Q: Which surface of the target does this nanobody cover?

A: A patch of helices and adjoining loops on an HTH cro/C1-type domain-containing protein. Every structure and binding outcome here comes from computation, not laboratory measurement.

Q: Take these sequences, numbered sequentially rather than by an antibody scheme, with the best design so far serving as the template.

Target: MEMYNPPHPGEVIKGLWLKPANISITEAAKALAVSRKTLSKIINGNGSVTPEMAVRLSIALGGSAESWIGHQVTYDLWQIKQYKHELGVNVLKVA

Starting binder: QVQLVESGGGLVQVGGSLRLSCVVSGSIRIAFDLGWYRQAPGKRREMVADIDFAGFIKYAGSVKGRFTISRDNAKKTSYLQMNNVKPEDTGVYYCRLVDANTYWGQGTQVTVSS

Predicted structure:
């Protein structure tokens, strides 16, 4: 079944890790070996969990890289489906 | 190390309900999945329900609408609420945890009788 309004993976990272550990984005970025800017975009919902980031998150936090990517895809699809009727794509038929 | 202890199994009548619990102890990763598998005599162990670290849930088709998985992260506990049980639900129920490694409990017997 379709998940209603799934959280961006950045919210999951914040809720599982940053808030409970009381650490800054700067500290978390260092732990993931990425720039603060890269992580900040993901945390704020303005960047995506790429395959490489999914592997970094899996190593650091646990969960599979496939699960981290899957949550990003689920979020993206939900966002697009909210305006799918505005995409201007019609059903194609073969007569 | 990491240990998973199931409880709540036992004898239950057809159409009845039973609640299984799995308590996790030991050092685990921050992000982990919890699940329930079952094995009937002479059959392979099969997935029953899974709840991942972000709360995404999957069920086996045979239990959809009857079973509910949940988790309490503060108590490091997974629950399986089994409603409207059928004879086919009889088996040993195993708790599973995946964080980067896979861990299994020892299992708890569920027997459905008429």
């Amino acid at each position: 079944m379709e998940m209603y309004n799934p959280p961006h993976p950045g919210e999951v990272i914040k809720g599982l890790w940053l808030k409970p550990a009381n650490i800054s984005i700067t500290e978390a970025a260092k732990a993931l070996a990425v720039s603060r800017k890269t992580l900040s975009k993901i945390i704020n919902g303005n960047g995506s969990v790429t395959p490489e980031m999914a592997v970094r998150l899996s190593i650091a936090l646990g969960g599979s890289a496939e699960s981290w990517i899957g949550h990003q895809v689920t979020y993206d699809l939900w966002q697009i489906k909210q305006y799918k009727h505005e995409l201007g794509v019609n059903v194609l038929k073969v007569a | 190390q990491v240990q998973l202890v199931e409880s709540g199994g036992g004898l239950v009548q057809v159409g009845g309900s039973l609640r299984l619990s799995c308590v996790v102890s030991g050092s685990i990763r921050i992000a982990f999945d919890l699940g329930w598998y079952r094995q009937a005599p002479g059959k392979r162990r099969e997935m029953v329900a899974d709840i991942d670290f972000a709360g995404f849930i999957k069920y086996a088709g045979s239990v959809k609408g009857r079973f509910t998985i949940s988790r309490d992260n503060a108590k490091k506990t997974s629950y399986l609420q089994m409603n409207n049980v059928k004879p086919e639900d009889t088996g040993v129920y195993y708790c599973r945890l995946v964080d980067a490694n896979t861990y299994w409990g020892q299992g708890t017997q569920v027997t459905v009788s008429s």

The binder's Ile30, in CDR1, rests against the target's Leu16 and shares a backbone hydrogen bond with Leu61. Suppose I30M were introduced. What would happen to binding?

A: It would likely improve, so I30M enters the template. Met30 keeps the bond and contacts the target's Trp17 and Leu61, which may suit its longer, flexible chain. Other contacts shift too: the binder gains some with Ile59 and Ser64, while its Ala54 leaves Val12 and His71.

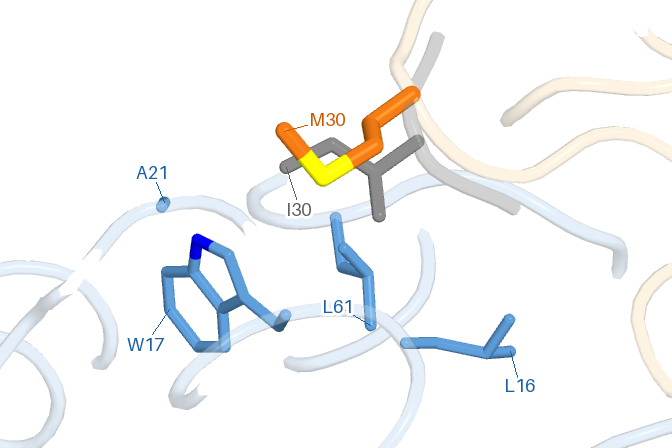
I30M beside the target's Leu16, Trp17, Ala21 and Leu61, with the old side chain gray, the new one orange and target residues blue. Throughout, dashed lines are the polar contacts of just the one model drawn; the text follows the consensus of the predictions, so the two can differ.

Q: Val98, in CDR3, lies against the target's Ser64. Does V98I favor or disfavor binding?

A: Neither, by prediction, and Val98 stays. Isoleucine makes the same contact, so its extra carbon apparently adds little.

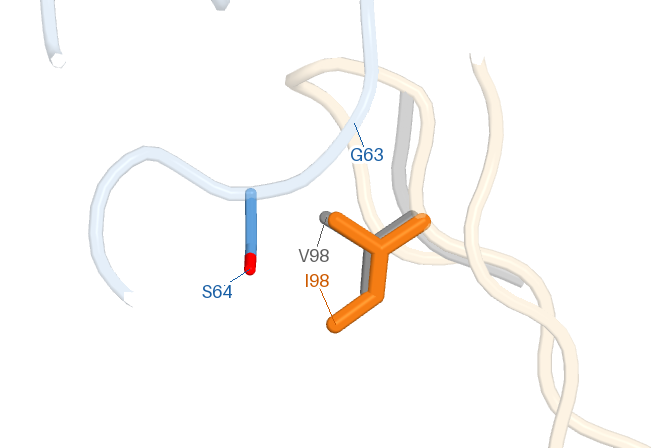
V98I with the target's Gly63 and Ser64.

Q: Asp33, in CDR1, touches the target's Gly63 and hydrogen-bonds to Ser64 and Ser67. Would D33I be a gain or a loss?

A: A large predicted loss, with no reliable placement of the binder. Isoleucine's side chain cannot hydrogen-bond, and the serines probably need a well-fitted polar partner.

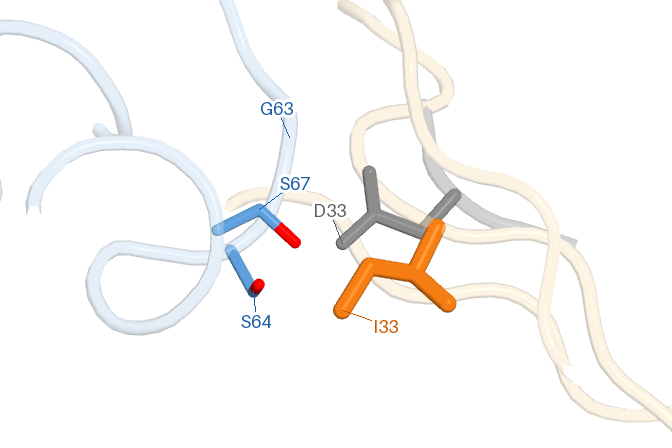
D33I laid onto the template's pose, near the target's Gly63, Ser64 and Ser67.

Q: Phe56, in CDR2, meets the target's Met3 and His71. Hypothetically, would F56L make binding worse or better?

A: Neither, as modelled, so Phe56 remains. Leucine only grazes His71, suggesting that the ring's contacts contribute little.

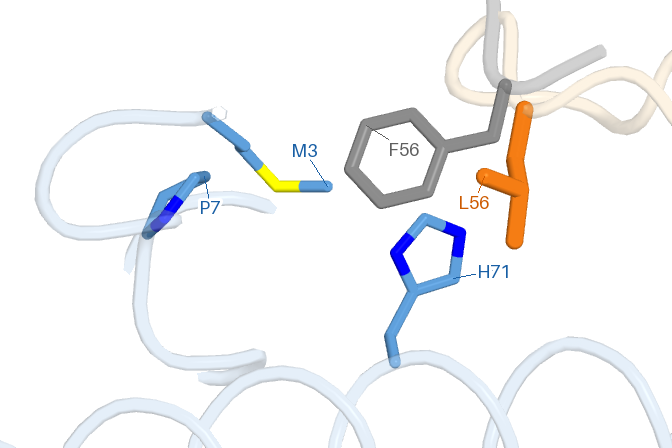
F56L with the target's Met3, Pro7 and His71.

Q: Asp99, in CDR3, just brushes the target's Ser58, Gly62 and Gly63. Is binding impaired by D99S?

A: Yes, predicted binding is severely impaired. Ser99's backbone hydrogen-bonds to Ser58, while the binder's Arg29 stops packing against Ile59. These small shifts hardly explain such a drop.

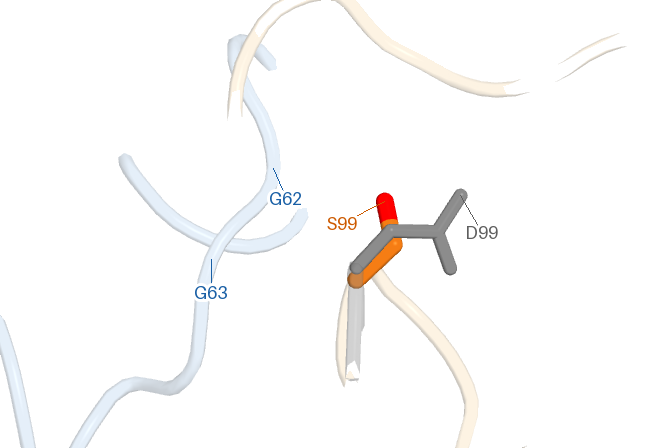
D99S with the target's Gly62 and Gly63.

Q: Is D99E, at that same lightly touching position, worse than the template?

A: Yes, far worse in the prediction, although Glu99 keeps the charge and makes backbone hydrogen bonds with the target's Ser58 and Gly63. The contacts offer no explanation; perhaps aspartate's exact shape supports the binder's loop.

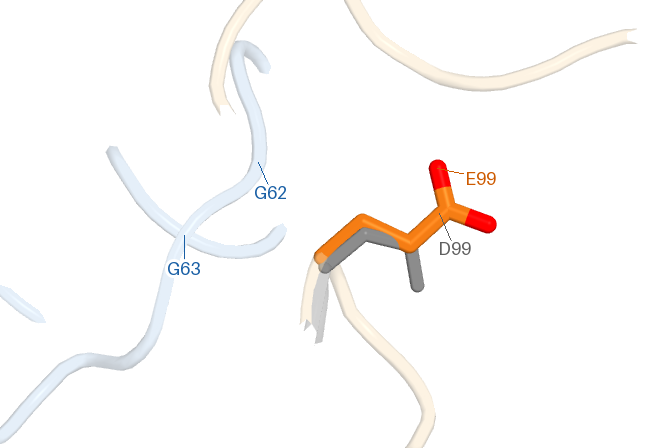
D99E with the target's Gly62 and Gly63.

Q: Suppose D99T replaced that aspartate and its faint contacts. What would happen?

A: Binding would probably weaken sharply, and no dependable pose emerges. Threonine is close in size, so being small and polar seems insufficient.

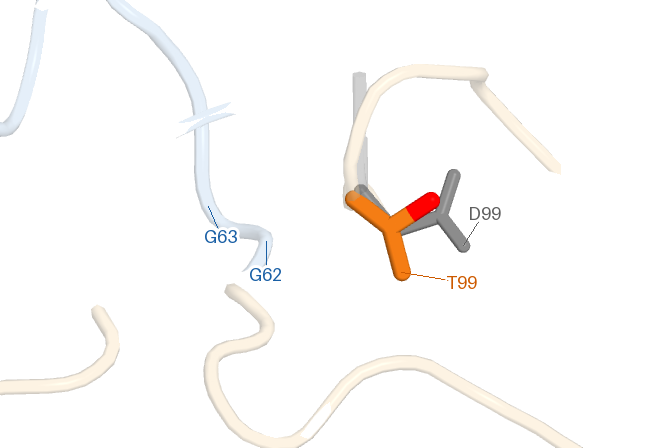
D99T with the target's Gly62 and Gly63.

Q: Arg29, in CDR1, hydrogen-bonds to the backbone of the target's Ile59 and lies along Ile59, Leu61 and Gly62. Does R29H favor or disfavor binding?

A: It is predicted to disfavor binding. His29 retains the bond and touches Leu61 and Gly62, but no longer packs against Ile59, plausibly because it is shorter.

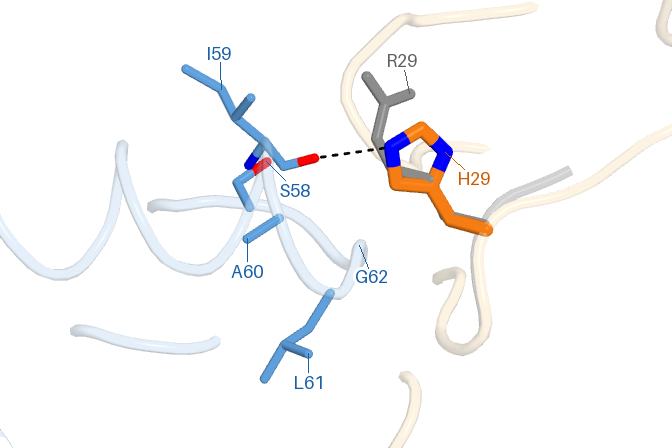
R29H with the target's Ser58, Ile59, Ala60, Leu61 and Gly62.

Q: Asp52, in CDR2, contacts the target's Ser67 and hydrogen-bonds to His71. Would D52E be a gain or a loss?

A: A computed loss. Glu52 gives up the His71 bond and scarcely reaches Ser67, and the binder's Asp33 loses its bonds to Ser64. The extra length probably misplaces the carboxylate and disturbs the nearby network.

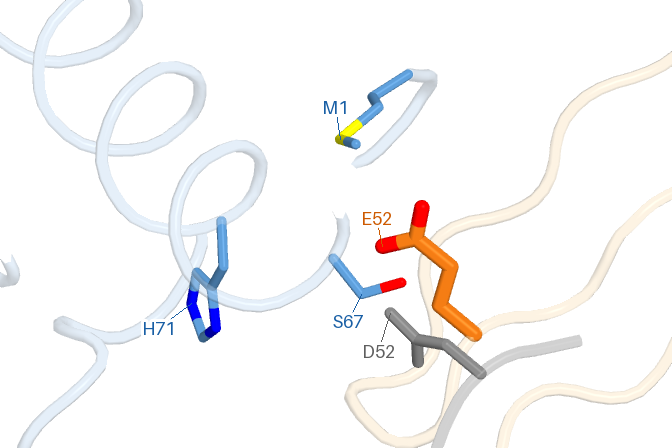
D52E with the target's Met1, Ser67 and His71.

Q: Back at Arg29, which runs along the target's Ile59 to Gly62, would R29I make binding worse or better?

A: Much worse, according to the model. Ile29 still touches Leu61 and Gly62, but loses both the packing and the bond with Ile59. The binder's Met30 also loses its backbone bond to Leu61. Hydrophobic bulk seems a poor substitute for a long hydrogen-bond donor.

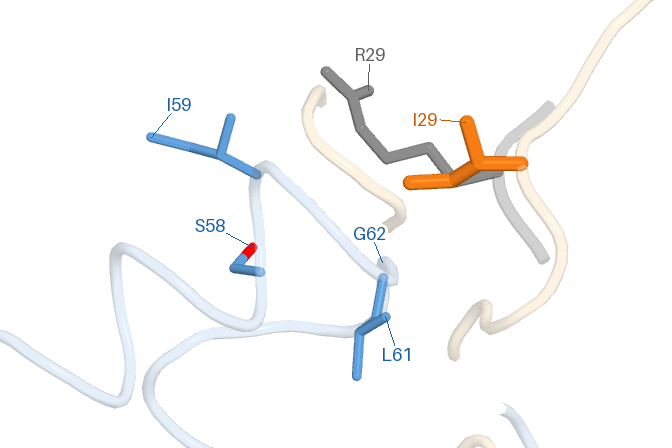
R29I with the target's Ser58, Ile59, Leu61 and Gly62.

Q: Is binding impaired by V98R, where valine sits against the target's Ser64?

A: Yes, it is expected to weaken. Arg98 keeps that contact and adds a hydrogen bond to Ser64, so the contacts don't account for it. A large, charged side chain may be awkward to accommodate here.

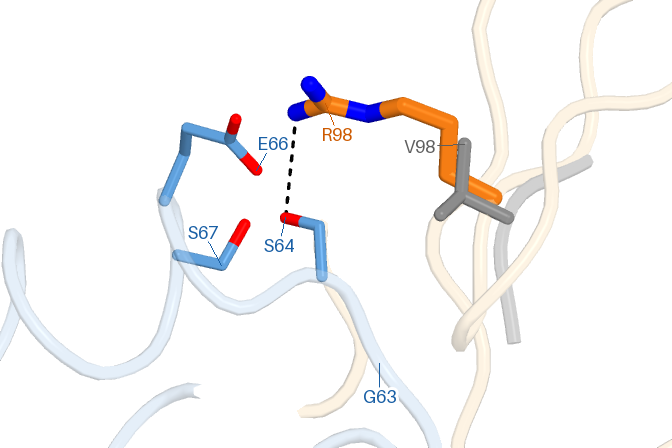
V98R with the target's Gly63, Ser64, Glu66 and Ser67.

Q: Is R29G, which removes the side chain lying along the target's Ile59, Leu61 and Gly62, worse than the template?

A: Yes, this mutant is predicted to be far worse. Gly29 makes only slight contact with Leu61, and new CDR3 contacts with Ser58 and Ile59 don't compensate. Both substitutions that drop the Ile59 bond fare worse than histidine, suggesting that it matters.

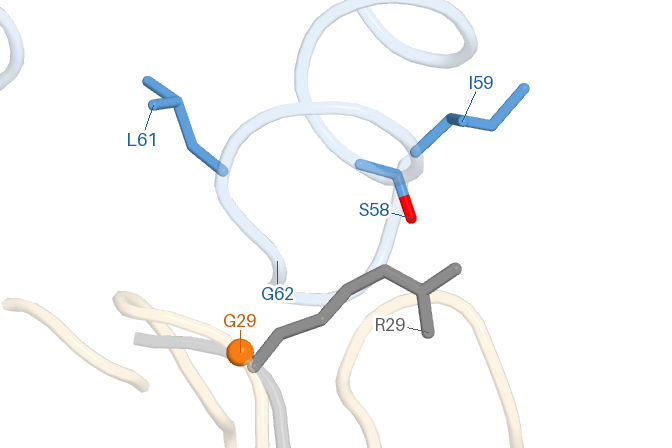
R29G with the target's Ser58, Ile59, Leu61 and Gly62.

Q: Ala100, in CDR3, skims the target's Ser58, Ile59 and Gly63. Suppose A100F were introduced. What would happen?

A: Binding would likely improve, and A100F joins I30M in the template. Phe100 settles against Ser58 and Ile59 and forms a backbone hydrogen bond with Gly63. A larger residue probably covers surface that alanine leaves open.

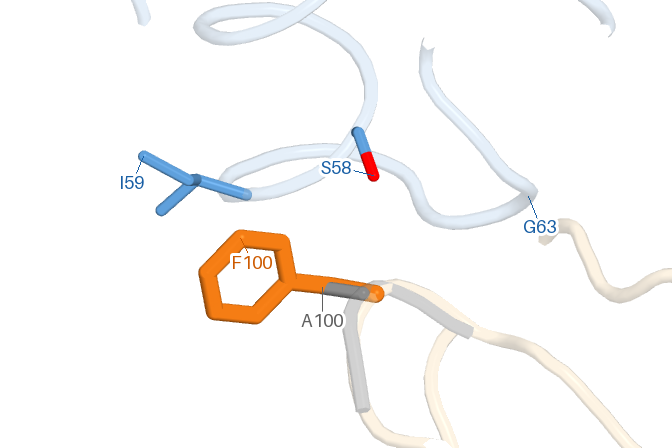
A100F with the target's Ser58, Ile59 and Gly63.

Q: With Phe100 making those contacts, does F100N favor or disfavor binding?

A: It does neither in the model, so Phe100 is kept. Asn100 preserves the contacts and adds a hydrogen bond to the target's Ser58. Reaching this surface seems to matter more than being aromatic.

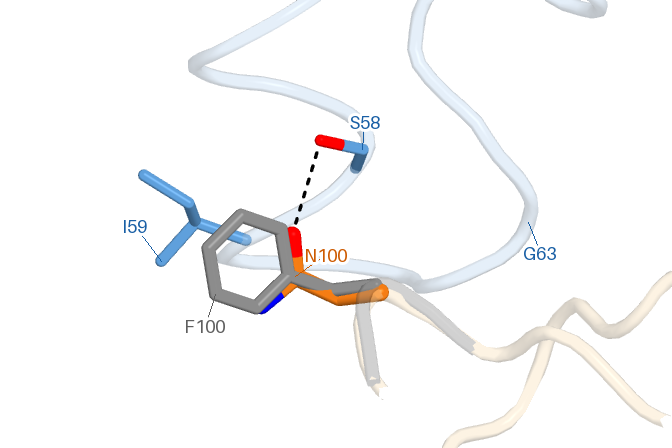
F100N with the target's Ser58, Ile59 and Gly63.

Q: Asp99 still only brushes the target's Ser58, Gly62 and Gly63. Would D99Y be a gain or a loss?

A: A heavy predicted loss, leaving the binder's position uncertain. Small, acidic and aromatic replacements all fare badly, hinting at a structural role that contacts with the target don't reveal.

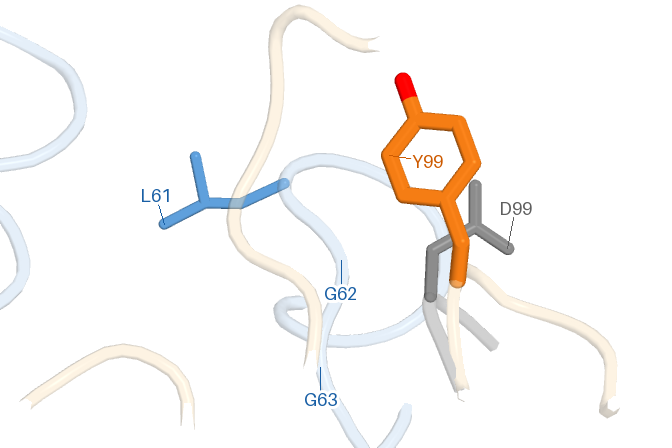
D99Y laid onto the template's pose, near the target's Leu61, Gly62 and Gly63.

Q: Ala31, in CDR1, touches the target's Leu61 and Gly62 and shares backbone hydrogen bonds with Leu61 and Gly63. Would A31L make binding worse or better?

A: Better, by prediction, and the template takes on A31L. Leu31 keeps all of that and also reaches the target's Leu16 and Trp68, probably filling a hydrophobic hollow. A few contacts elsewhere disappear, including the binder's Phe53 against Val12.

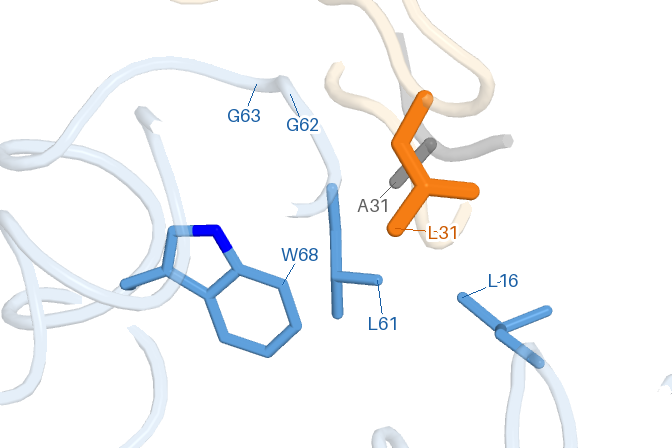
A31L with the target's Leu16, Leu61, Gly62, Gly63 and Trp68.

Q: Is binding impaired by D33E, where aspartate hydrogen-bonds to the target's Ser64 and Ser67?

A: Yes, drastically in the prediction, which yields no trustworthy pose. Since neither glutamate nor isoleucine serves, the site probably needs both aspartate's polar group and its short reach.

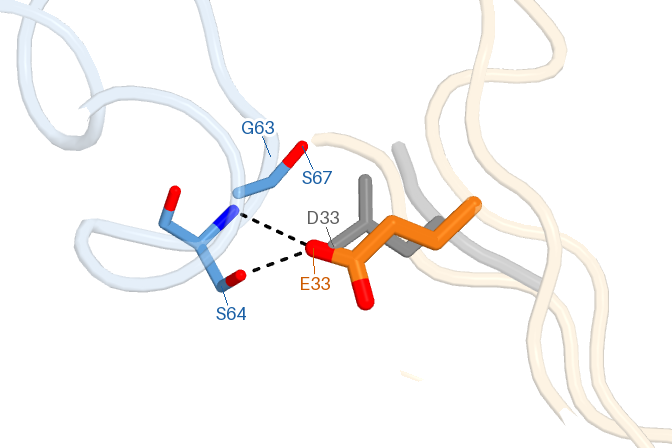
D33E with the target's Gly63, Ser64 and Ser67.

Q: Which design is best overall?

A: I30M/A31L/A100F, predicted to bind far better than the starting nanobody, with a confidently modelled interface.

Its sequence: QVQLVESGGGLVQVGGSLRLSCVVSGSIRMLFDLGWYRQAPGKRREMVADIDFAGFIKYAGSVKGRFTISRDNAKKTSYLQMNNVKPEDTGVYYCRLVDFNTYWGQGTQVTVSS

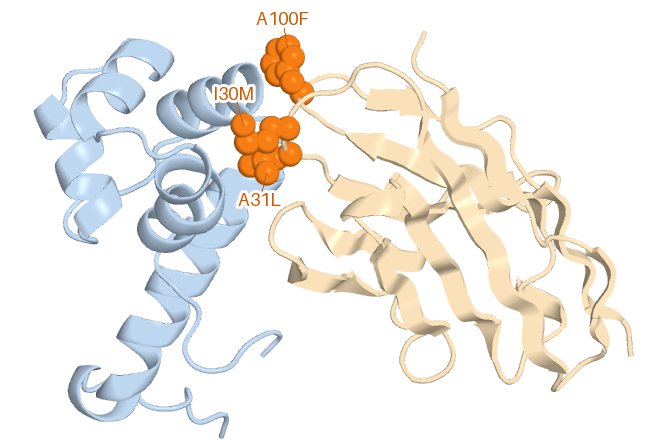
The final complex, with the target pale blue, the binder pale orange and side chains that differ from the start as orange spheres.

Q: What does this target want from a binder?

A: The predictions favor backbone pairing with the target's Leu61 and Gly63, supplied by binder positions 30, 31 and 100. Around it they favor hydrophobic reach, with Met30 against Trp17 and Leu31 against Leu16 and Trp68. The binder's Phe53 also covers Leu16, Trp68 and His71, though no mutant tests it. Position 100 benefits from a side chain that reaches Ser58 and Ile59, whether phenylalanine or asparagine.

The favored polar residues are more specific: Arg29 for the target's Ile59 backbone, Asp33 for Ser64 and Ser67, and Asp52 for His71. Asp99 is also best retained, despite its sparse contacts. Position 56 tolerates leucine, and position 98 accepts valine or isoleucine. The predictions argue against shortening Arg29, placing arginine at 98, or lengthening any of these three aspartates to glutamate, even though the charge stays the same.